# Antibody Fv variants against a Ruminococcus DUF4352 protein

The target is a DUF4352 domain-containing protein from Ruminococcus.

Target sequence: MKKTLGRMLSLLMGGVLLLTAAGCGKKEKGSVRDVNDGAAETTATTKEPRKVDVQTGEVGAEVSVQDVYVTVDKAYLPSYTFTDNDQDIGIIFFQITIRNESDRAISANMLSRSYAIETDGESYPGVTVRSSRFIYRQFGEGTEDFSDPIEIGETRQGYICLEVPADFQVATLMYFPGAGVLDWSEAYTFEFPRAEMEPAPDPVMPF

Starting Fv, with VH and VL each numbered sequentially: VH: QVQLQQSGTELKKPGASVKISCKATGYTLTDNLAEWIKQRPGHGLEWIGEININTGQTNYNENFKGKATFTANTSSNTVYMQLSSLTSEDSAVYYCARFSFSDYEFYWGQGTLVTVSA VL: DIVMTQSQKFMSTSVGDRVSVTCKASQNISDDLAWYQEKPGQSPKTLIYSATLRRSGVPDRFTGSASGTDFTLTITNVQSEDLAEYFCQQPSKIRLTFGGGTKLEIK

Every structure and outcome here is a computed prediction, with no measurements behind it.

## VH asparagine 52 to leucine, serine 102 to aspartate, tyrosine 104 to proline; VL serine 50 to threonine

In the starting design, our first reference, VH Asn52 hydrogen-bonds to the target's Pro206 backbone and VH Ser102 to its Asp84. VH Tyr104 meets target Thr128, Ser131 and Phe134, while VL Ser50 has no lasting contact.

With these substitutions, the Fv is predicted to bind far worse. No reliable pose emerges. Lost hydrogen bonds, or repulsion between the new aspartate and target Asp84, could contribute.

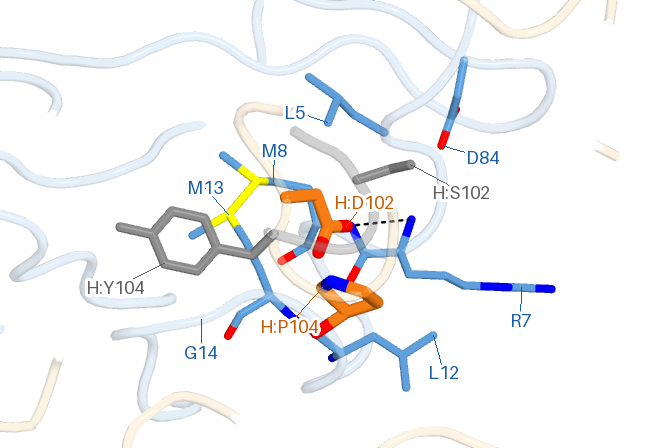
VH serine 102 to aspartate and tyrosine 104 to proline, with old side chains gray, new ones orange and target residues, including Asp84, blue. Throughout, dashed lines are the polar contacts of just the one model drawn; the text goes by what most predictions agree on, which may be fewer bonds.

## VH threonine 30 to lysine

VH Thr30, in CDR-H1, only grazes target Phe82.

Once it becomes lysine, the modelled grip is looser than the reference's. The pose is uncertain, and so faint an original contact does not explain the decline.

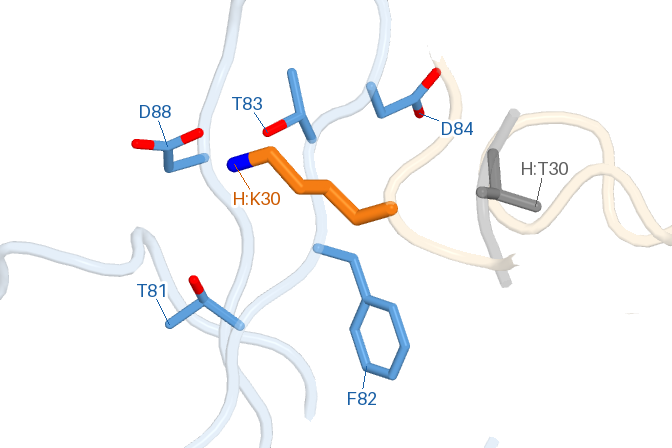
VH threonine 30 to lysine, overlaid on the earlier pose, with target Phe82 and Asp84.

## VH threonine 30 to methionine, asparagine 59 to glutamine, phenylalanine 101 to glycine; VL aspartate 31 to glutamate

VH Phe101, in CDR-H3, packs against target Phe82, Ile91 and Phe134, and VH Asn59 against target Met205. VH Thr30 and VL Asp31 make only glancing contacts.

With all four substitutions, predicted affinity is lower. The Fv finds no dependable placement, plausibly because glycine removes a ring from a hydrophobic patch.

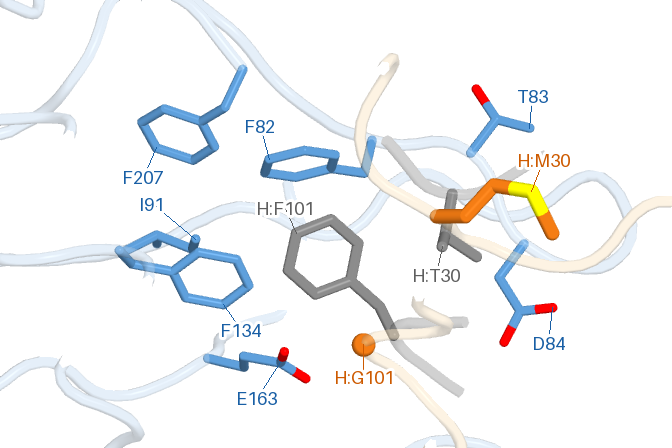
VH phenylalanine 101 to glycine and threonine 30 to methionine, with target Phe82, Ile91 and Phe134.

## VH phenylalanine 99 to threonine; VL serine 30 to glutamate

VH Phe99 rests on target Arg133 and Phe134. VL Ser30 hydrogen-bonds to target Arg130 and lies against Ser147.

Predicted engagement of the target falls sharply, and the pose is unresolved. Threonine may be too small to replace the ring, or glutamate too large for the serine's place.

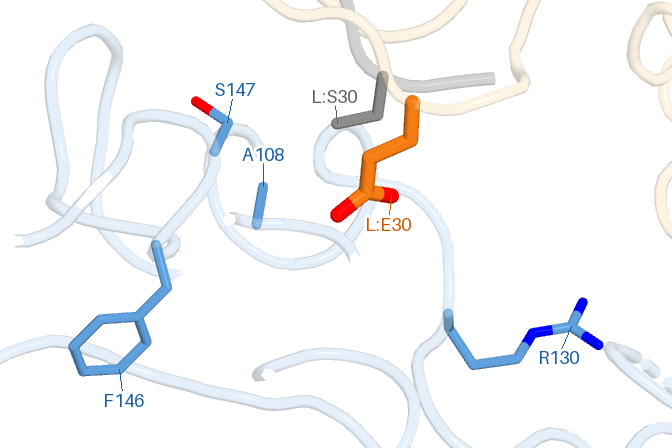
VL serine 30 to glutamate, with target Arg130 and Ser147.

## VH tyrosine 27 to arginine, leucine 33 to tyrosine, serine 102 to tyrosine; VL serine 92 to glutamate

VH Tyr27 touches target Asn85, VH Leu33 target Arg137 and Phe207, and VH Ser102 target Asp84. VL Ser92 sits against target Ser132 and shares a backbone hydrogen bond with Arg133.

The computed effect on binding is detrimental. With four contact positions changed and no trustworthy pose, the cause stays open.

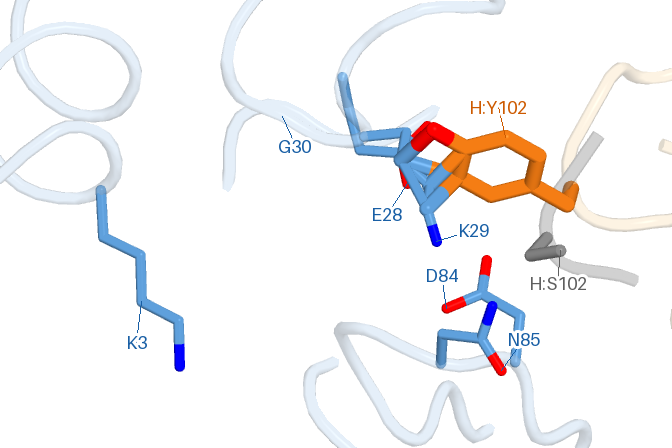
VH serine 102 to tyrosine, with target Asp84 and Asn85.

## VL asparagine 28 to histidine

VL Asn28, in CDR-L1, packs against and hydrogen-bonds to target Asp148.

With histidine here, the Fv is predicted to bind better, and this becomes the reference. The pose shifts, and histidine gives up the hydrogen bond but covers both Asp148 and Pro149. Its flat ring probably offers this target loop a broader packing surface.

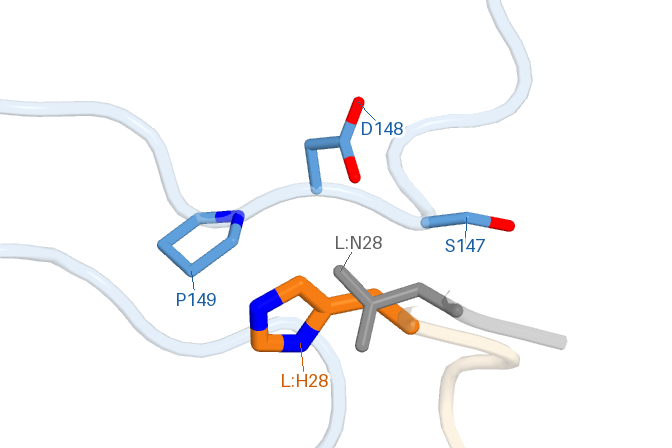
VL asparagine 28 to histidine, with target Asp148 and Pro149.

## VH aspartate 103 to glycine; VL aspartate 31 to glycine, leucine 53 to isoleucine, leucine 96 to phenylalanine

VH Asp103 forms a salt bridge with target Arg7, and VL Asp31 hydrogen-bonds to target Asn109 and Ser112. VL Leu53 lies on target Ser10 and Leu11, while VL Leu96 skims Arg133.

This variant is expected to grip about as tightly as the reference, which stays. Neither glycine keeps a contact, VL Ile53 moves to target Leu12 and Met13, and VL Phe96 skims target Arg133 and Arg137. Gains elsewhere, including a hydrogen bond from VL Asp32 to target Ser131, may offset the losses.

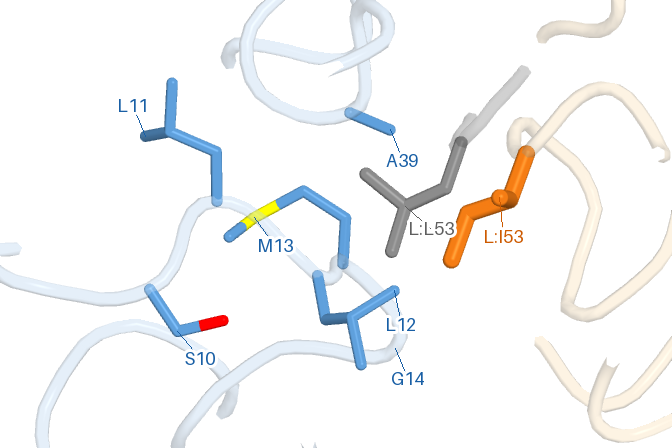
VL leucine 53 to isoleucine, with target Ser10 through Gly14.

## VL serine 30 to glycine, proline 91 to leucine

VL Ser30 now only brushes the target, around Ala108, Arg130 and Ser147. VL Pro91 brushes target Arg133.

With both substitutions, predicted affinity is higher, giving a new reference. Gly30 keeps faint contacts, and Leu91 lightly spans target Ser131 to Arg133. The pose shifts, costing VL Ser92 its contacts and VL Lys93 its salt bridge to target Asp145. The contacts offer no clear explanation, though exchanging these residues may let both loops settle differently.

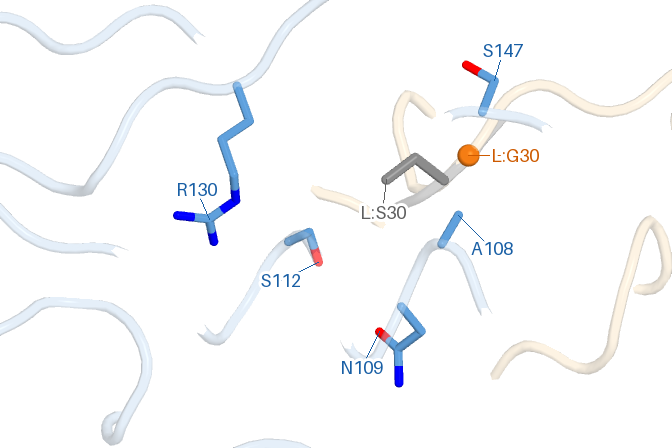
VL serine 30 to glycine, with target Ala108, Arg130 and Ser147.

## VH glycine 26 to asparagine; VL aspartate 31 to serine, aspartate 32 to glutamate, serine 56 to tyrosine

VL Asp31 hydrogen-bonds to target Ser112. VL Asp32 bonds to target Ser132 but sits near the like-charged Asp145. Neither VH Gly26 nor VL Ser56 holds a contact.

Modelled engagement weakens. In a shifted pose, VL Ser31 merely grazes target Asn109, while VL Glu32 packs on target Ser131 and bonds to the Ser132 backbone. The other two stay unengaged. The lost Ser112 bond may matter, but no substitution is isolated.

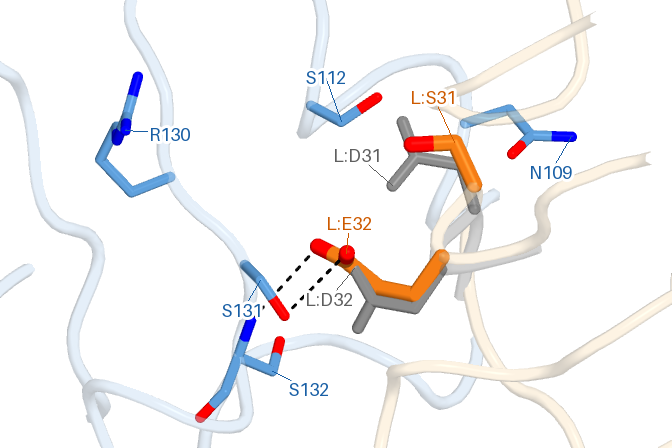
VL aspartate 32 to glutamate and aspartate 31 to serine, with target Asn109, Ser112 and Ser132.

## VH threonine 30 to aspartate, aspartate 31 to serine, asparagine 32 to lysine, glutamate 35 to lysine

VH Asp31 and Glu35 both form salt bridges with target Arg133, and Asp31 also touches Phe82. VH Thr30 and Asn32 lightly meet target Phe82, with Asn32 reaching Phe207 too.

The predicted effect on binding is strongly detrimental, with no credible pose. Replacing both acids and adding two lysines probably turns attraction to the arginine into repulsion.

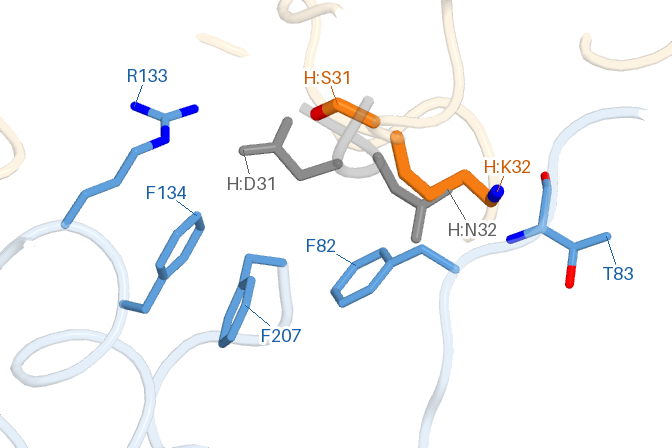
VH aspartate 31 to serine and asparagine 32 to lysine, overlaid on the earlier pose, with target Phe82 and Arg133.

## VH tyrosine 27 to leucine, leucine 29 to alanine; VL glycine 30 to leucine, arginine 55 to lysine

VH Tyr27 rests on target Asn85, and VH Leu29 on target Asp84 and Ile89. VL Gly30 skims target Ala108 and Ser147; VL Arg55 has no steady partner.

If these substitutions are made, the Fv is expected to bind far worse. Its placement is uncertain. Smaller VH side chains may leave gaps, and leucine may crowd the glycine's spot.

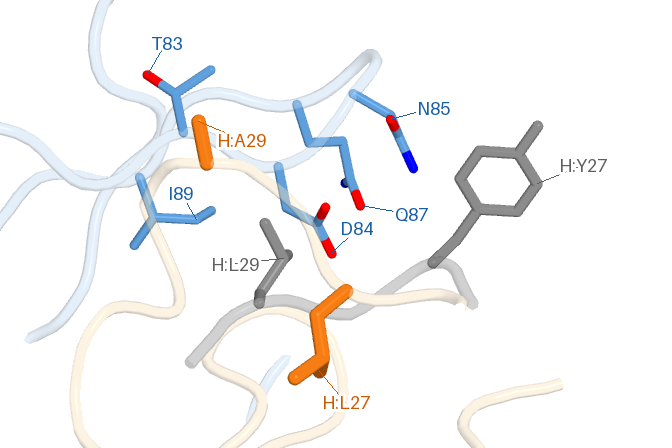
VH leucine 29 to alanine and tyrosine 27 to leucine, overlaid on the earlier pose, with target Asp84, Asn85 and Ile89.

## VH aspartate 31 to threonine, asparagine 32 to isoleucine, phenylalanine 101 to tyrosine; VL isoleucine 94 to leucine

VH Asp31 pairs with target Arg133, and VH Asn32 grazes target Phe82 and Phe207. VH Phe101 contacts target Phe82, Ile91, Phe134 and Glu163, while VL Ile94 meets target Arg137, Glu141 and Met205.

The modelled grip is much looser than the reference's, and no pose is convincing. Tyrosine's hydroxyl might fit the largely hydrophobic patch poorly, though any of the four could be responsible.

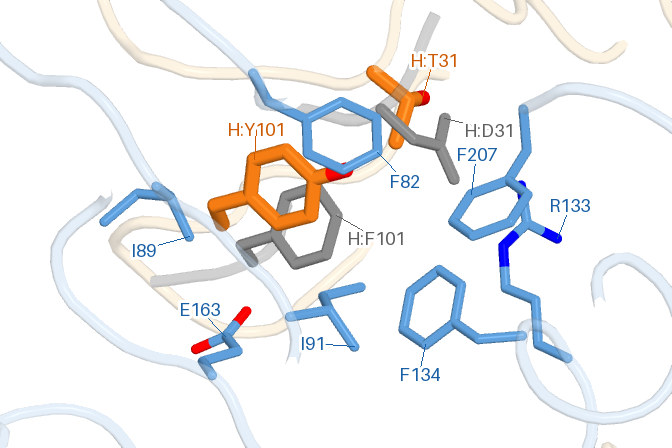
VH phenylalanine 101 to tyrosine and aspartate 31 to threonine, overlaid on the earlier pose, with target Phe82, Arg133 and Phe134.

## VH glutamine 57 to lysine

VH Gln57, in CDR-H2, makes slight contact with target Pro206.

Once lysine is in the sequence, computed affinity is far lower and the pose is in doubt. The added positive charge may be unwelcome, but that one contact cannot explain the drop.

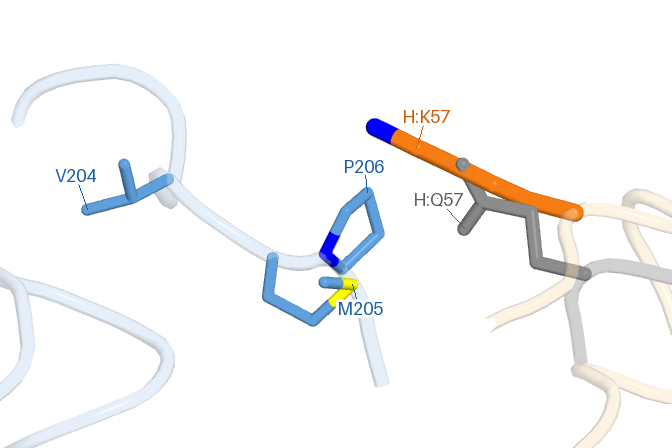
VH glutamine 57 to lysine, with target Val204, Met205 and Pro206.

## VH tyrosine 27 to glutamate, asparagine 32 to isoleucine; VL threonine 52 to proline, serine 56 to proline

VH Tyr27 lies against target Asn85, and VH Asn32 brushes target Phe82 and Phe207. Neither VL residue holds a contact.

Predicted engagement drops steeply, leaving no reliable pose. Glutamate may be repelled by nearby target Asp84, and the prolines could distort CDR-L2.

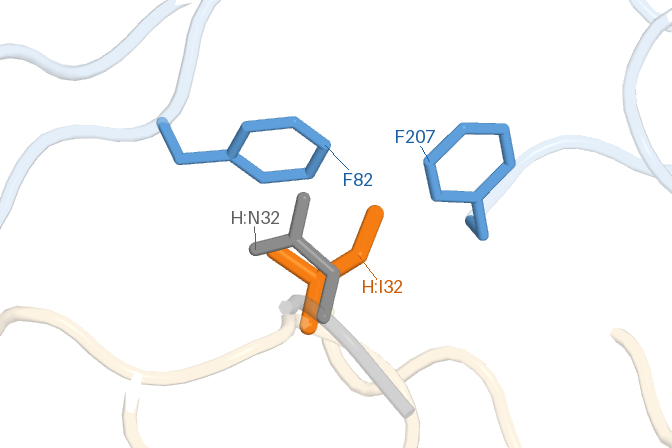
VH asparagine 32 to isoleucine, overlaid on the earlier pose, with target Phe82 and Phe207.

## VH threonine 30 to lysine, leucine 33 to tyrosine, phenylalanine 99 to tyrosine; VL aspartate 31 to leucine

VH Thr30 grazes target Phe82, VH Leu33 packs against target Arg137 and Phe207, and VH Phe99 against target Arg133 and Phe134. VL Asp31 bonds to target Ser112.

The predicted effect on binding is favorable, and this becomes the reference. In a shifted pose, VH Lys30 packs on target Phe82 and makes a backbone hydrogen bond to Asp84. Both tyrosines keep some packing and add hydrogen bonds, VH Tyr33 to the target's Pro206 backbone and VH Tyr99 to its Arg130. VL Leu31 rests on target Asn109. VH Glu35 gains a salt bridge to target Arg137, while VH Asp31 loses its bridge to Arg133.

The added hydrogen bonds plausibly help. Yet Lys30 alone, and Tyr33 in another combination, fared worse earlier, so context seems to matter.

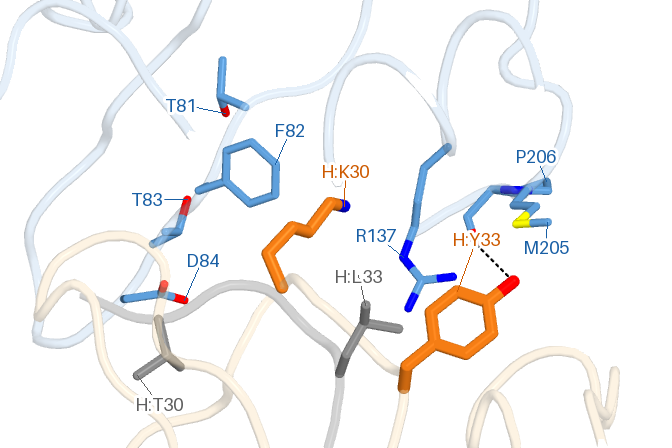
VH leucine 33 to tyrosine and threonine 30 to lysine, with target Phe82, Asp84, Arg137 and Pro206.

## VL serine 92 to aspartate

VL Ser92, in CDR-L3, again shares a backbone hydrogen bond with target Arg133.

With aspartate here, the Fv is predicted to bind worse, so the reference stands. Asp92 bonds to target Ser132 and Ser147 but approaches Asp145. The pose shifts, and VH Tyr27 and Lys30 lose packing. Charge repulsion is a likely cause, consistent with the earlier variant carrying glutamate here.

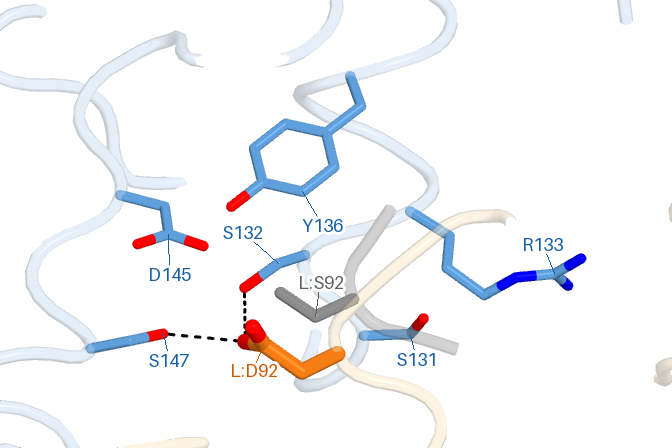
VL serine 92 to aspartate, with target Ser132, Arg133, Asp145 and Ser147.

## The final design

The best design carries VH Lys30, Tyr33 and Tyr99 with VL His28, Gly30, Leu31 and Leu91. It is predicted to bind far better than the start, with moderate confidence in its interface.

Final sequence: VH: QVQLQQSGTELKKPGASVKISCKATGYTLKDNYAEWIKQRPGHGLEWIGEININTGQTNYNENFKGKATFTANTSSNTVYMQLSSLTSEDSAVYYCARYSFSDYEFYWGQGTLVTVSA VL: DIVMTQSQKFMSTSVGDRVSVTCKASQHIGLDLAWYQEKPGQSPKTLIYSATLRRSGVPDRFTGSASGTDFTLTITNVQSEDLAEYFCQQLSKIRLTFGGGTKLEIK

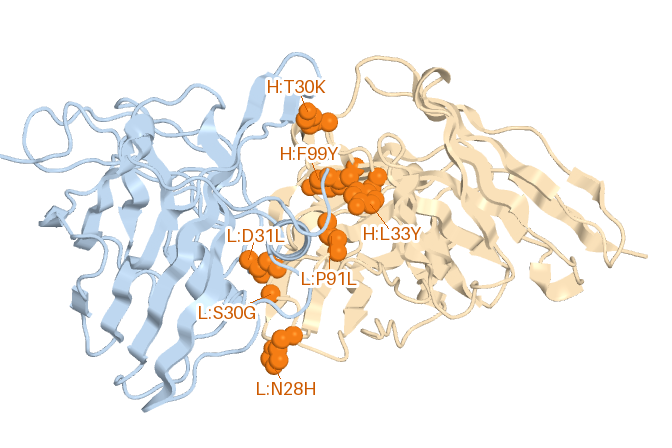
The final complex, with the target pale blue, the binder pale orange and side chains that differ from the start as orange spheres.

## What this target wants

The predictions favor acids at VH 35 and 50, facing target Arg133 and Arg137, and phenylalanine at VH 101 against target Phe82, Ile89, Ile91 and Phe134. Tyrosines at VH 33, 99 and 104 combine packing with hydrogen bonds, while VH Tyr27 and Leu29 cover the strand around target Asp84.

In VL, they favor histidine at 28 against target Asp148 and Pro149, a small residue at 30, and Ser92, Lys93 and Ile94 along the target helix bearing Arg133 and Tyr136.

Single substitutions argue against lysine at VH 57 and aspartate at VL 92, and show that lysine at VH 30 is no improvement alone in the starting design. Combined variants suggest, less firmly, avoiding positive charge at VH 35, acids beside target Asp84, and the loss of aromatic rings at VH 27, 99, 101 and 104.